Antibody Fv variants against thioredoxin

The target is thioredoxin from Actinomycetota: MLIGKPGCHLCDDARVVIDQVISQFRQENPAAEISYVEQNILEDEELLRIHHDEIPVLKINGLVHNFWKIDPERFRAALEKLVS

The starting Fv, numbered sequentially along its heavy (H:) and light (L:) chains, is: VH: EVQLLESGGGLVQPGGSLRLSCAASGFTFSSHVMSWVRQAPGKGLEWVSSIFETGEYIYYADSVKGRFTISRDNSKNTLYLQMNSLRAEDTAVYYCARTGARGDSPPEYLGVWGQGTTVTVSS VL: QAVLTQPASLSASPGASASLTCTLRSGISVGGYSIYWYQQKPGSPPQYLLRYFDDFNKQQGSGVPSRFSGSKDASANAGILLISGLQSEDEADYYCMIITSSGDVFGGGTKLTVL

Folding the sequences together gives this model.
């Protein structure tokens, strides 16, 4: 899950990285079930209060993976660990 | 040079009111979350209130809800705190603080502070 | 029961290291929070030092020397500010802070003395 908001440049950059990593991961792991959702932080006051200075926030299975900028190699490694 | 200058502090009786101002300069004021943080004499820091860039989201500490009102005038680069129904425990130095703007780098939360203005609530 | 607990004082020698703790109360886990650190010298406003969530998600404040660093001790449910190579100008009050759904919460502060 990516927590962000409209008009957030870092959120747009994160989405590009996420799309690239997930697309490659699905090609290499066709049997793996992976879903990706986005949450607009402005639609959840509690997330806004907690994370407003940390967006974008990438969570994998409910746990924070990255704030701000996503390292594609670290993200790929985290996904690979989940399917091994 | 980024600067925050608080004013409007003073001596007031319990139940009285004061309005604090924070004049901002050297940055795009409307792009920053602004906060008030207070420090009682000889005590630690206590967050009071925060207001988002256009005033769209406002948060208060429980100790001041219903008595204090944060506001901003982005055309005057000024942050305000209206303090009503003042109590002795509101006696403190009141700091204006800025959180950095969101950009290519993570913002510095409460990254810039003013020198503070002193509020004394005493009979 | 304070949300964040810091020891009132700590002393260390010049050139040594100081480890300042910020303990979260039971019922909240340090692993879920960014721990923010502020330095305050007498007669001055606080200054932002750094924040730490984990080794991949942290930020050094602008102009803050690299001898200041953050970490966490999960077994103690605590954030840690490490100051290495202590200098006399590091003598100050140090506050930790977390952002919760009900507001920003500061610890009580630790007075660091460099002897």
């Amino acid at each position: 899950m990516l927590i962000g908001k409209p008009g957030c440049h870092l959120c747009d950059d994160a989405r590009v990285v996420i799309d690239q990593v997930i697309s490659q991961f699905r090609q290499e792991n066709p049997a793996a079930e992976i879903s990706y959702v986005e949450q607009n932080i402005l639609e959840d006051e509690e997330l806004l209060r907690i994370h407003h200075d940390e967006i974008p926030v990438l969570k994998i299975n409910g746990l924070v993976h990255n704030f701000w900028k996503i390292d594609p190699e670290r993200f790929r490694a985290a996904l690979e660990k989940l399917v091994s | 040079e980024v600067q925050l200058l608080e004013s409007g502090g003073g001596l007031v009786q319990p139940g009285g009111s004061l309005r604090l101002s924070c004049a901002a300069s050297g940055f795009t004021f409307s792009s920053h979350v602004m906060s008030w943080v207070r420090q009682a004499p000889g005590k630690g820091l206590e967050w009071v209130s925060s207001i988002f860039e256009t005033g769209e989201y406002i948060y208060y500490a429980d100790s001041v809800k219903g008595r204090f009102t944060i506001s901003r005038d982005n055309s005057k680069n000024t942050l305000y705190l209206q303090m009503n129904s003042l109590r002795a425990e509101d006696t403190a130095v009141y700091y204006c603080a800025r959180t950095g703007a969101r950009g290519d780098s993570p913002p510095e939360y409460l990254g810039v502070w003013g020198q503070g203005t002193t509020v004394t609530v005493s009979s | 029961q304070a949300v964040l607990t810091q020891p009132a004082s700590l002393s260390a020698s010049p050139g040594a290291s100081a480890s300042l703790t910020c303990t979260l109360r039971s019922g909240i886990s340090v692993g879920g929070y960014s721990i923010y650190w502020y330095q305050q010298k007498p007669g001055s406003p606080p200054q932002y030092l750094l924040r730490y969530f984990d080794d991949f998600n942290k930020q050094q404040g602008s102009g803050v020397p690299s001898r200041f660093s953050g970490s966490k001790d999960a077994s103690a449910n605590a954030g840690i500010l490490l100051i290495s190579g202590l200098q006399s100008e590091d003598e100050a009050d140090y506050y930790c802070m977390i952002i919760t759904s009900s507001g920003d919460v500061f610890g009580g502060g630790t007075k660091l003395t460099v002897l």

All structures and binding effects described here are computed predictions, not laboratory measurements.

How does H:Y59K/H:Y109A compare with the starting design, the first incumbent?

Result: Predicted binding is weaker. In the incumbent, H:Y59 rests against target E45 and R49, and H:Y109 against target H52 and D53. The variant cannot be placed reliably, so its contacts are unknown. Losing aromatic packing is a plausible cost, but neither change is tested alone.

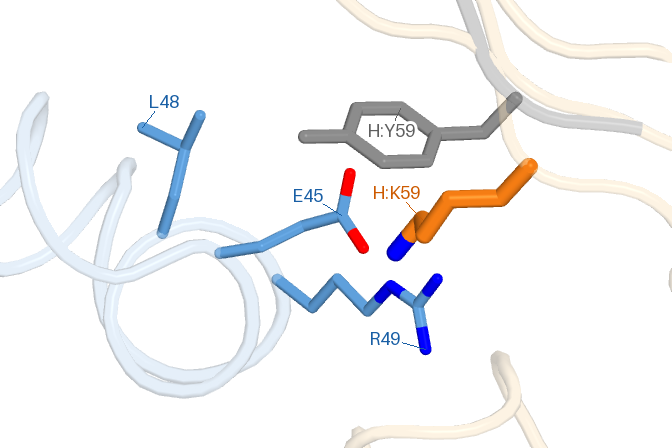
H:Y59K near target E45, L48 and R49, with the old side chain gray, the new one orange and target residues blue. The close-ups each come from a single predicted structure, whose polar contacts are dashed; the discussion ignores those that don't recur across predictions.

What happens with L:D54E/L:D104R?

Result: The variant is predicted to bind more weakly. L:D54 only grazes target R74, whereas L:D104 forms a salt bridge with target R49. The new arrangement is uncertain, though arginine at L:104 would presumably turn that attraction into repulsion.

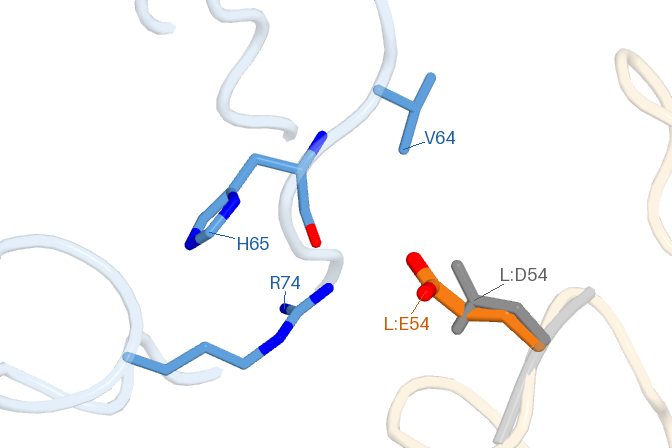
L:D54E, overlaid on the earlier design's pose, with target V64, H65 and R74.

How does L:S34D/L:N57R fare?

Result: Weaker binding is predicted. L:S34 hydrogen-bonds to target E54, while L:N57 bonds to the backbone of target H65 and F67. No dependable structure emerges for the variant. Aspartate may repel E54, and arginine may be too long to reproduce asparagine's backbone bonds.

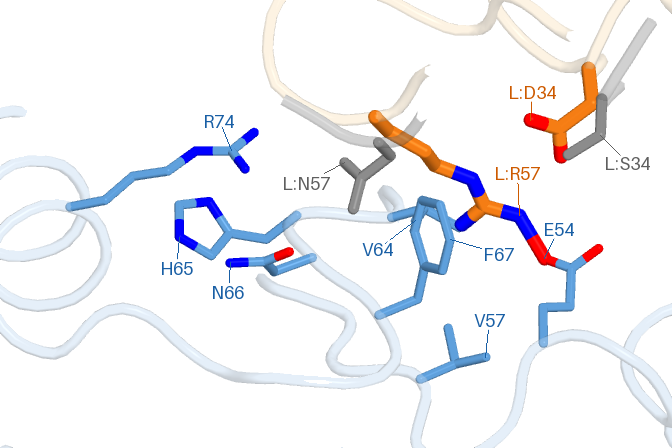
L:S34D/L:N57R with target E54, V57, V64, H65, N66, F67 and R74.

What does H:Y109R do in CDR-H3?

Result: Predicted binding is stronger, and this variant becomes the incumbent. Where tyrosine lies against target H52 and D53, arginine forms a salt bridge with D53 and hydrogen-bonds to the target backbone at R49 and I50. A positive hydrogen-bond donor appears to suit these oxygen atoms, enough to offset the loss of light-chain bonds to target D53 and E54.

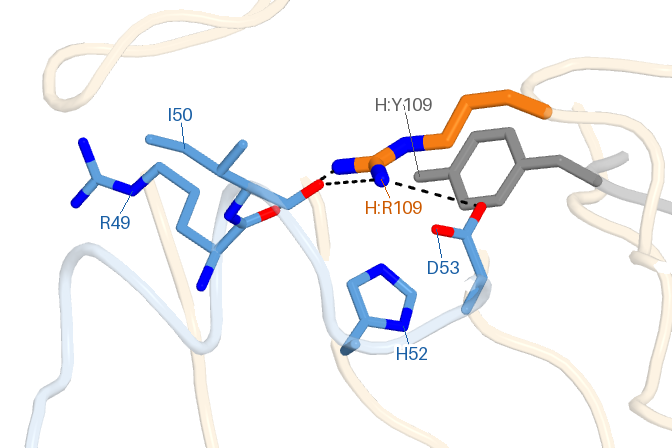
H:Y109R with target R49, I50, H52 and D53.

What follows from H:P107N/L:G103E, in CDR-H3 and CDR-L3?

Result: The pair gives stronger predicted binding and is carried forward. H:N107 only brushes target D53, giving up proline's packing against D53 and W68. L:E103 makes a backbone hydrogen bond to target R49, which the glycine hardly reaches. Elsewhere, H:R109 gains a bond to target H52, and H:Y57 to the backbone of target L42. The benefit may come from loop adjustments and cannot be assigned to either change.

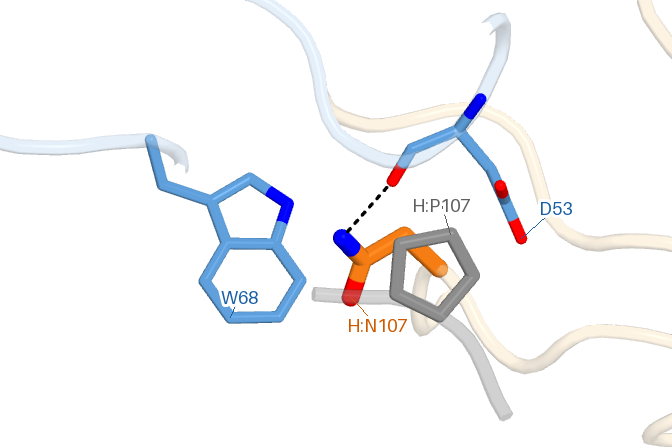
H:P107N with target D53 and W68.

What is the effect of adding hydroxyl groups through H:F52Y/L:F53Y?

Result: Predicted binding is far weaker. Both rings keep their target partners: L48 and H52 for H:52, V64 and F67 for L:53. Nearby bonds shift, with H:Y57 losing the target L42 backbone and H:E53 gaining target H52. A hydroxyl may be hard to accommodate, but the contacts do not clearly explain so large a drop.

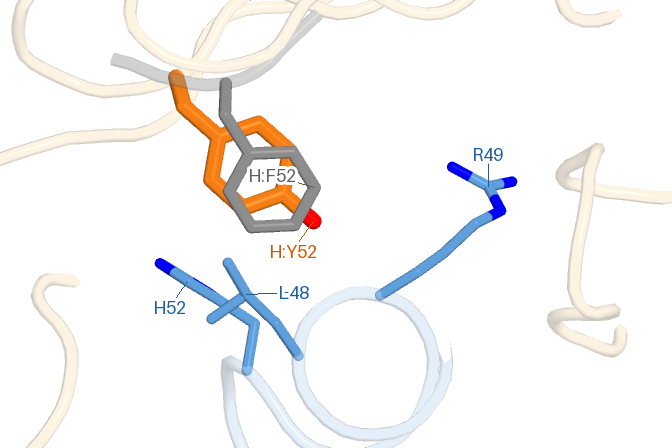
H:F52Y with target L48, R49 and H52.

How does H:F52G, in CDR-H2, compare?

Result: Much weaker binding is predicted. Phenylalanine sits against target L48 and H52, while glycine keeps no lasting contact. As this is the only change, the ring's packing probably matters greatly, although glycine may also loosen the loop.

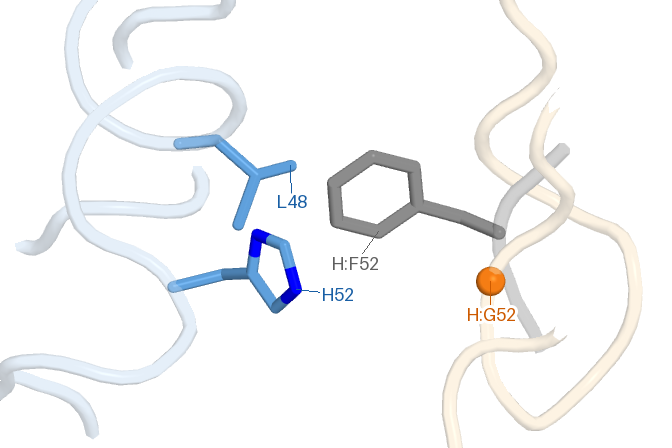
H:F52G with target L48 and H52.

What happens with H:S105Y in CDR-H3?

Result: Modelled binding is weaker. Serine has no stable contact with the target, whereas tyrosine reaches target W68, as does L:Q59. These gains do not explain the outcome, and show that added contact need not improve a design.

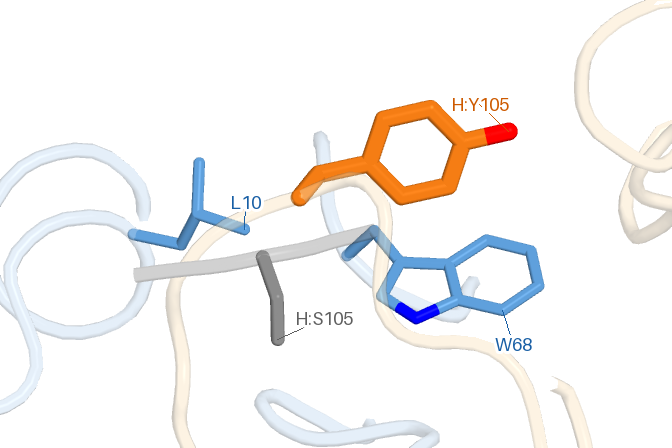
H:S105Y with target L10 and W68, the old binder overlaid on the new pose.

What does H:Y57H do in CDR-H2?

Result: Predicted binding is essentially unchanged, so the incumbent stays. Tyrosine bonds to the backbone of target L42 and lies against E45 and L48. Histidine keeps the L48 contact and hydrogen-bonds to E45, apparently an even trade between polar rings.

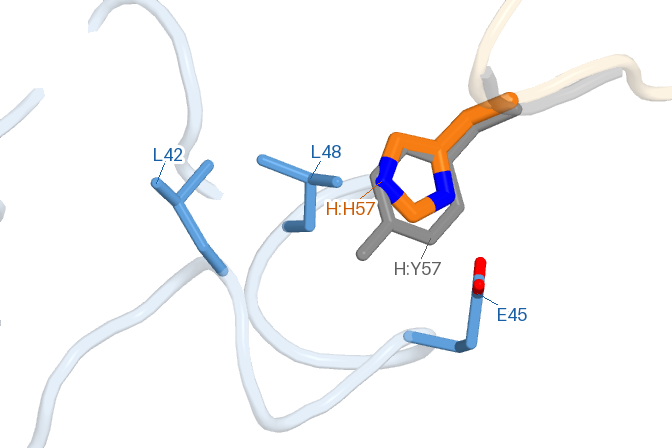
H:Y57H with target L42, E45 and L48.

How does H:F52Y/L:S101R fare?

Result: The variant is predicted to bind far more weakly. L:R101 keeps serine's backbone bond to target R49 and adds a salt bridge with target E46. H:Y52 still meets target L48 and H52, but neighbouring bonds shift much as in the earlier H:F52Y variant. The shared tyrosine is the likelier cause, though neither variant isolates it.

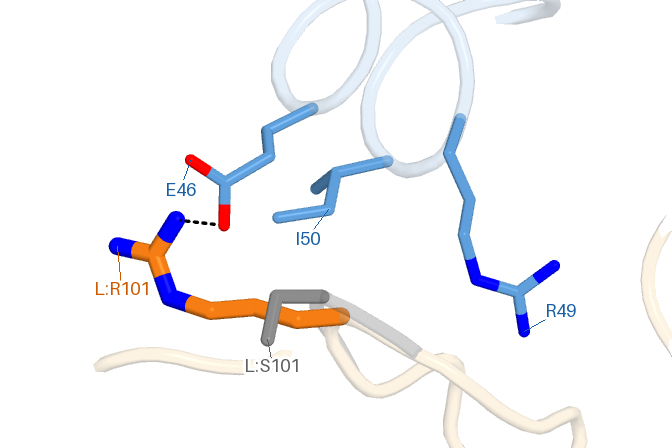
L:S101R with target E46, R49 and I50.

What if H:N107P/H:R109Y restores the starting residues at these positions?

Result: Predicted binding becomes much weaker. Proline regains packing against target D53. Tyrosine lies against target H52 and D53 but lacks arginine's salt bridge and its bonds to H52 and the R49 and I50 backbone. Together with the earlier H:Y109R result, this suggests that packing cannot replace those polar interactions.

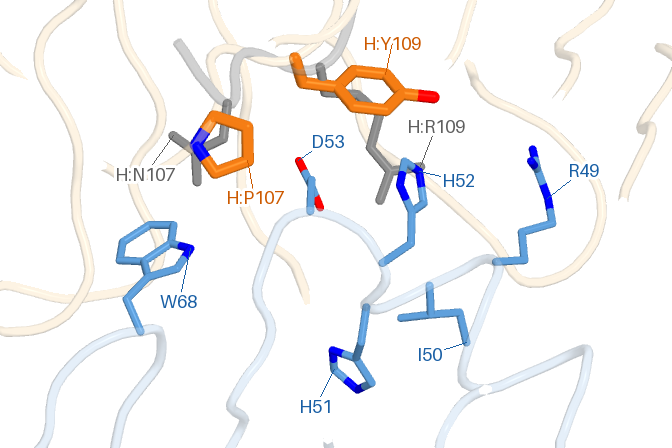
H:N107P/H:R109Y with target R49, I50, H51, H52, D53 and W68.

What comes of H:R109E/L:S101T?

Result: Far weaker binding is predicted. H:E109 loses all of arginine's stable target contacts, plausibly because target D53 repels it. L:T101 still touches target E46 and adds I50, but loses the backbone bond to R49. Either change could contribute.

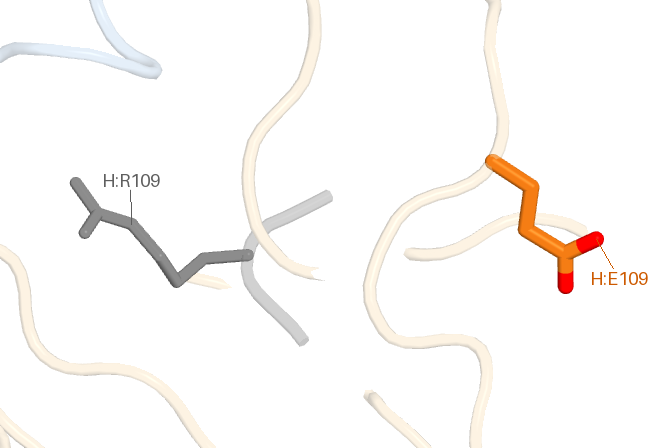
H:R109E, the old binder overlaid on the new pose, with no target residue near enough to draw.

How does H:R102L/H:S105Y, both in CDR-H3, compare?

Result: Predicted binding is stronger, making this the new incumbent. H:R102 contacts the target in the starting design, close to the like-charged K5, but has no persistent contact by this stage. Leucine nestles among target K5, I41, L42, L48, H52 and I55, a largely hydrophobic patch. H:Y105 meets target L10, W68 and K69, which serine does not engage. Since H:S105Y alone weakens predicted binding, leucine probably drives the gain or helps the tyrosine fit, though it is not tested alone.

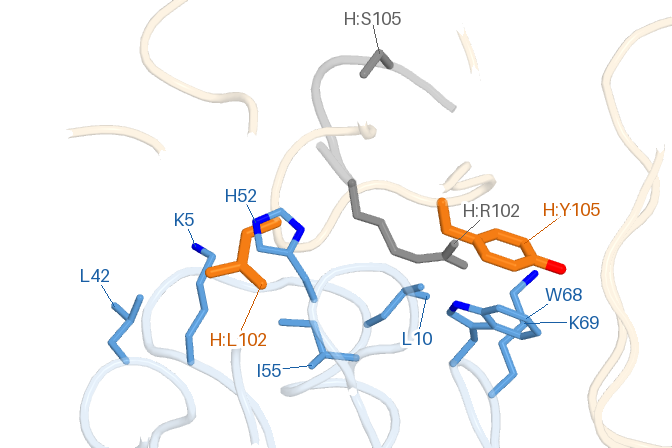
H:R102L/H:S105Y with target K5, L10, L42, H52, I55, W68 and K69, the old binder overlaid on the new pose.

What is the effect of H:Y59M/L:S34A?

Result: Computed binding is far weaker. Methionine preserves tyrosine's packing against target R49 but loses the hydrogen bond to E45, and alanine loses serine's bond to target E54. H:L102 also loses contact with target I41 and L42. Both changes remove a hydroxyl facing an acidic side chain, a likely cost that cannot be divided between them.

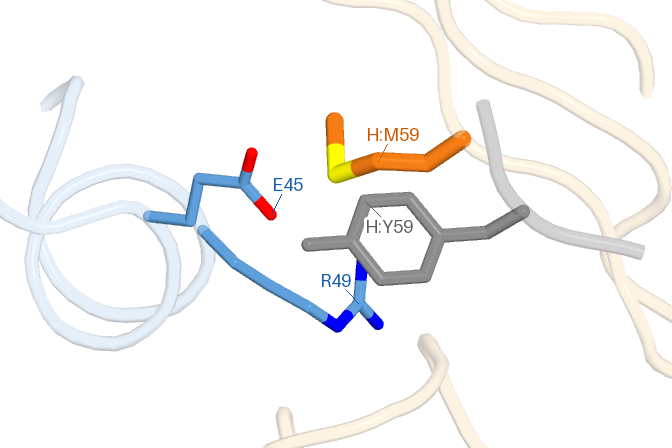
H:Y59M with target E45 and R49.

What happens with H:R109E/L:F56Y?

Result: The pair makes predicted binding much weaker. Either ring at L:56 rests against target R74, while H:E109 gives up the salt bridge to target D53 and the bonds to the R49 and I50 backbone. Both variants carrying this charge reversal fall sharply, making it the probable cause.

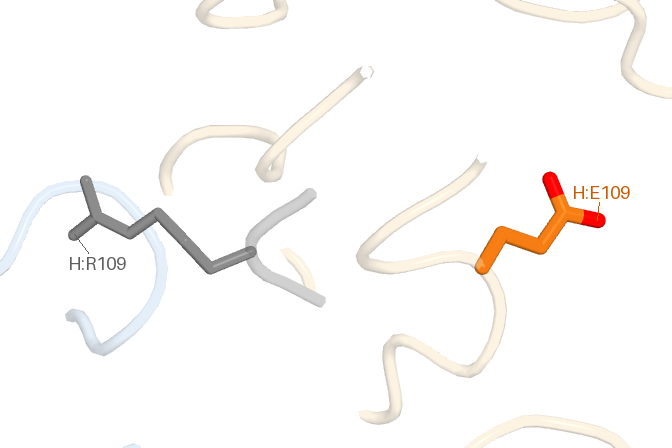
H:R109E, with the old binder superimposed on the new pose and no target residue within drawing range.

The best design overall carries H:R102L/H:S105Y/H:P107N/H:Y109R/L:G103E. Its predicted binding is far stronger than that of the starting design, and its interface is modelled with confidence. Its sequence is: VH: EVQLLESGGGLVQPGGSLRLSCAASGFTFSSHVMSWVRQAPGKGLEWVSSIFETGEYIYYADSVKGRFTISRDNSKNTLYLQMNSLRAEDTAVYYCARTGALGDYPNERLGVWGQGTTVTVSS VL: QAVLTQPASLSASPGASASLTCTLRSGISVGGYSIYWYQQKPGSPPQYLLRYFDDFNKQQGSGVPSRFSGSKDASANAGILLISGLQSEDEADYYCMIITSSEDVFGGGTKLTVL

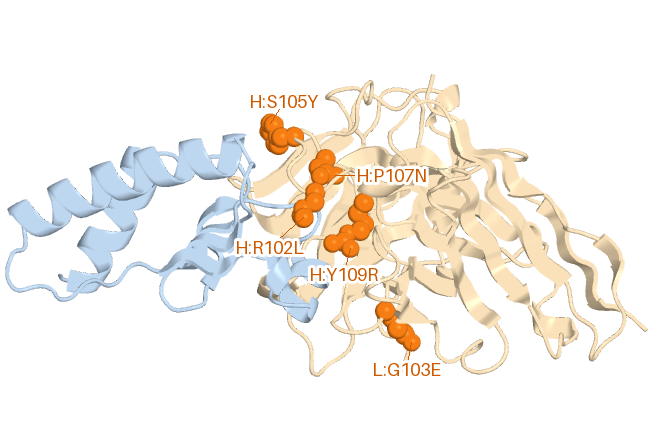
The final complex, with the target pale blue, the binder pale orange and side chains that differ from the start as orange spheres.

The predictions favor a binder that engages the target from L48 to I55. The clearest preferences, each supported by a single change, are arginine at H:109, pairing with target D53 and the nearby backbone, and phenylalanine at H:52, covering target L48 and H52. Hydrophobic leucine at H:102 is favored together with tyrosine at H:105, as is H:N107 together with L:E103. Either tyrosine or histidine serves at H:57.

Less directly, the predictions favor keeping the hydroxyls of H:Y59 and L:S34 opposite target E45 and E54, the negative charge of L:D104 beside target R49, and the amide of L:N57 along the target backbone at H65 and F67. They argue against glycine and probably tyrosine at H:52, against tyrosine and probably glutamate at H:109, and against introducing H:Y105 on its own.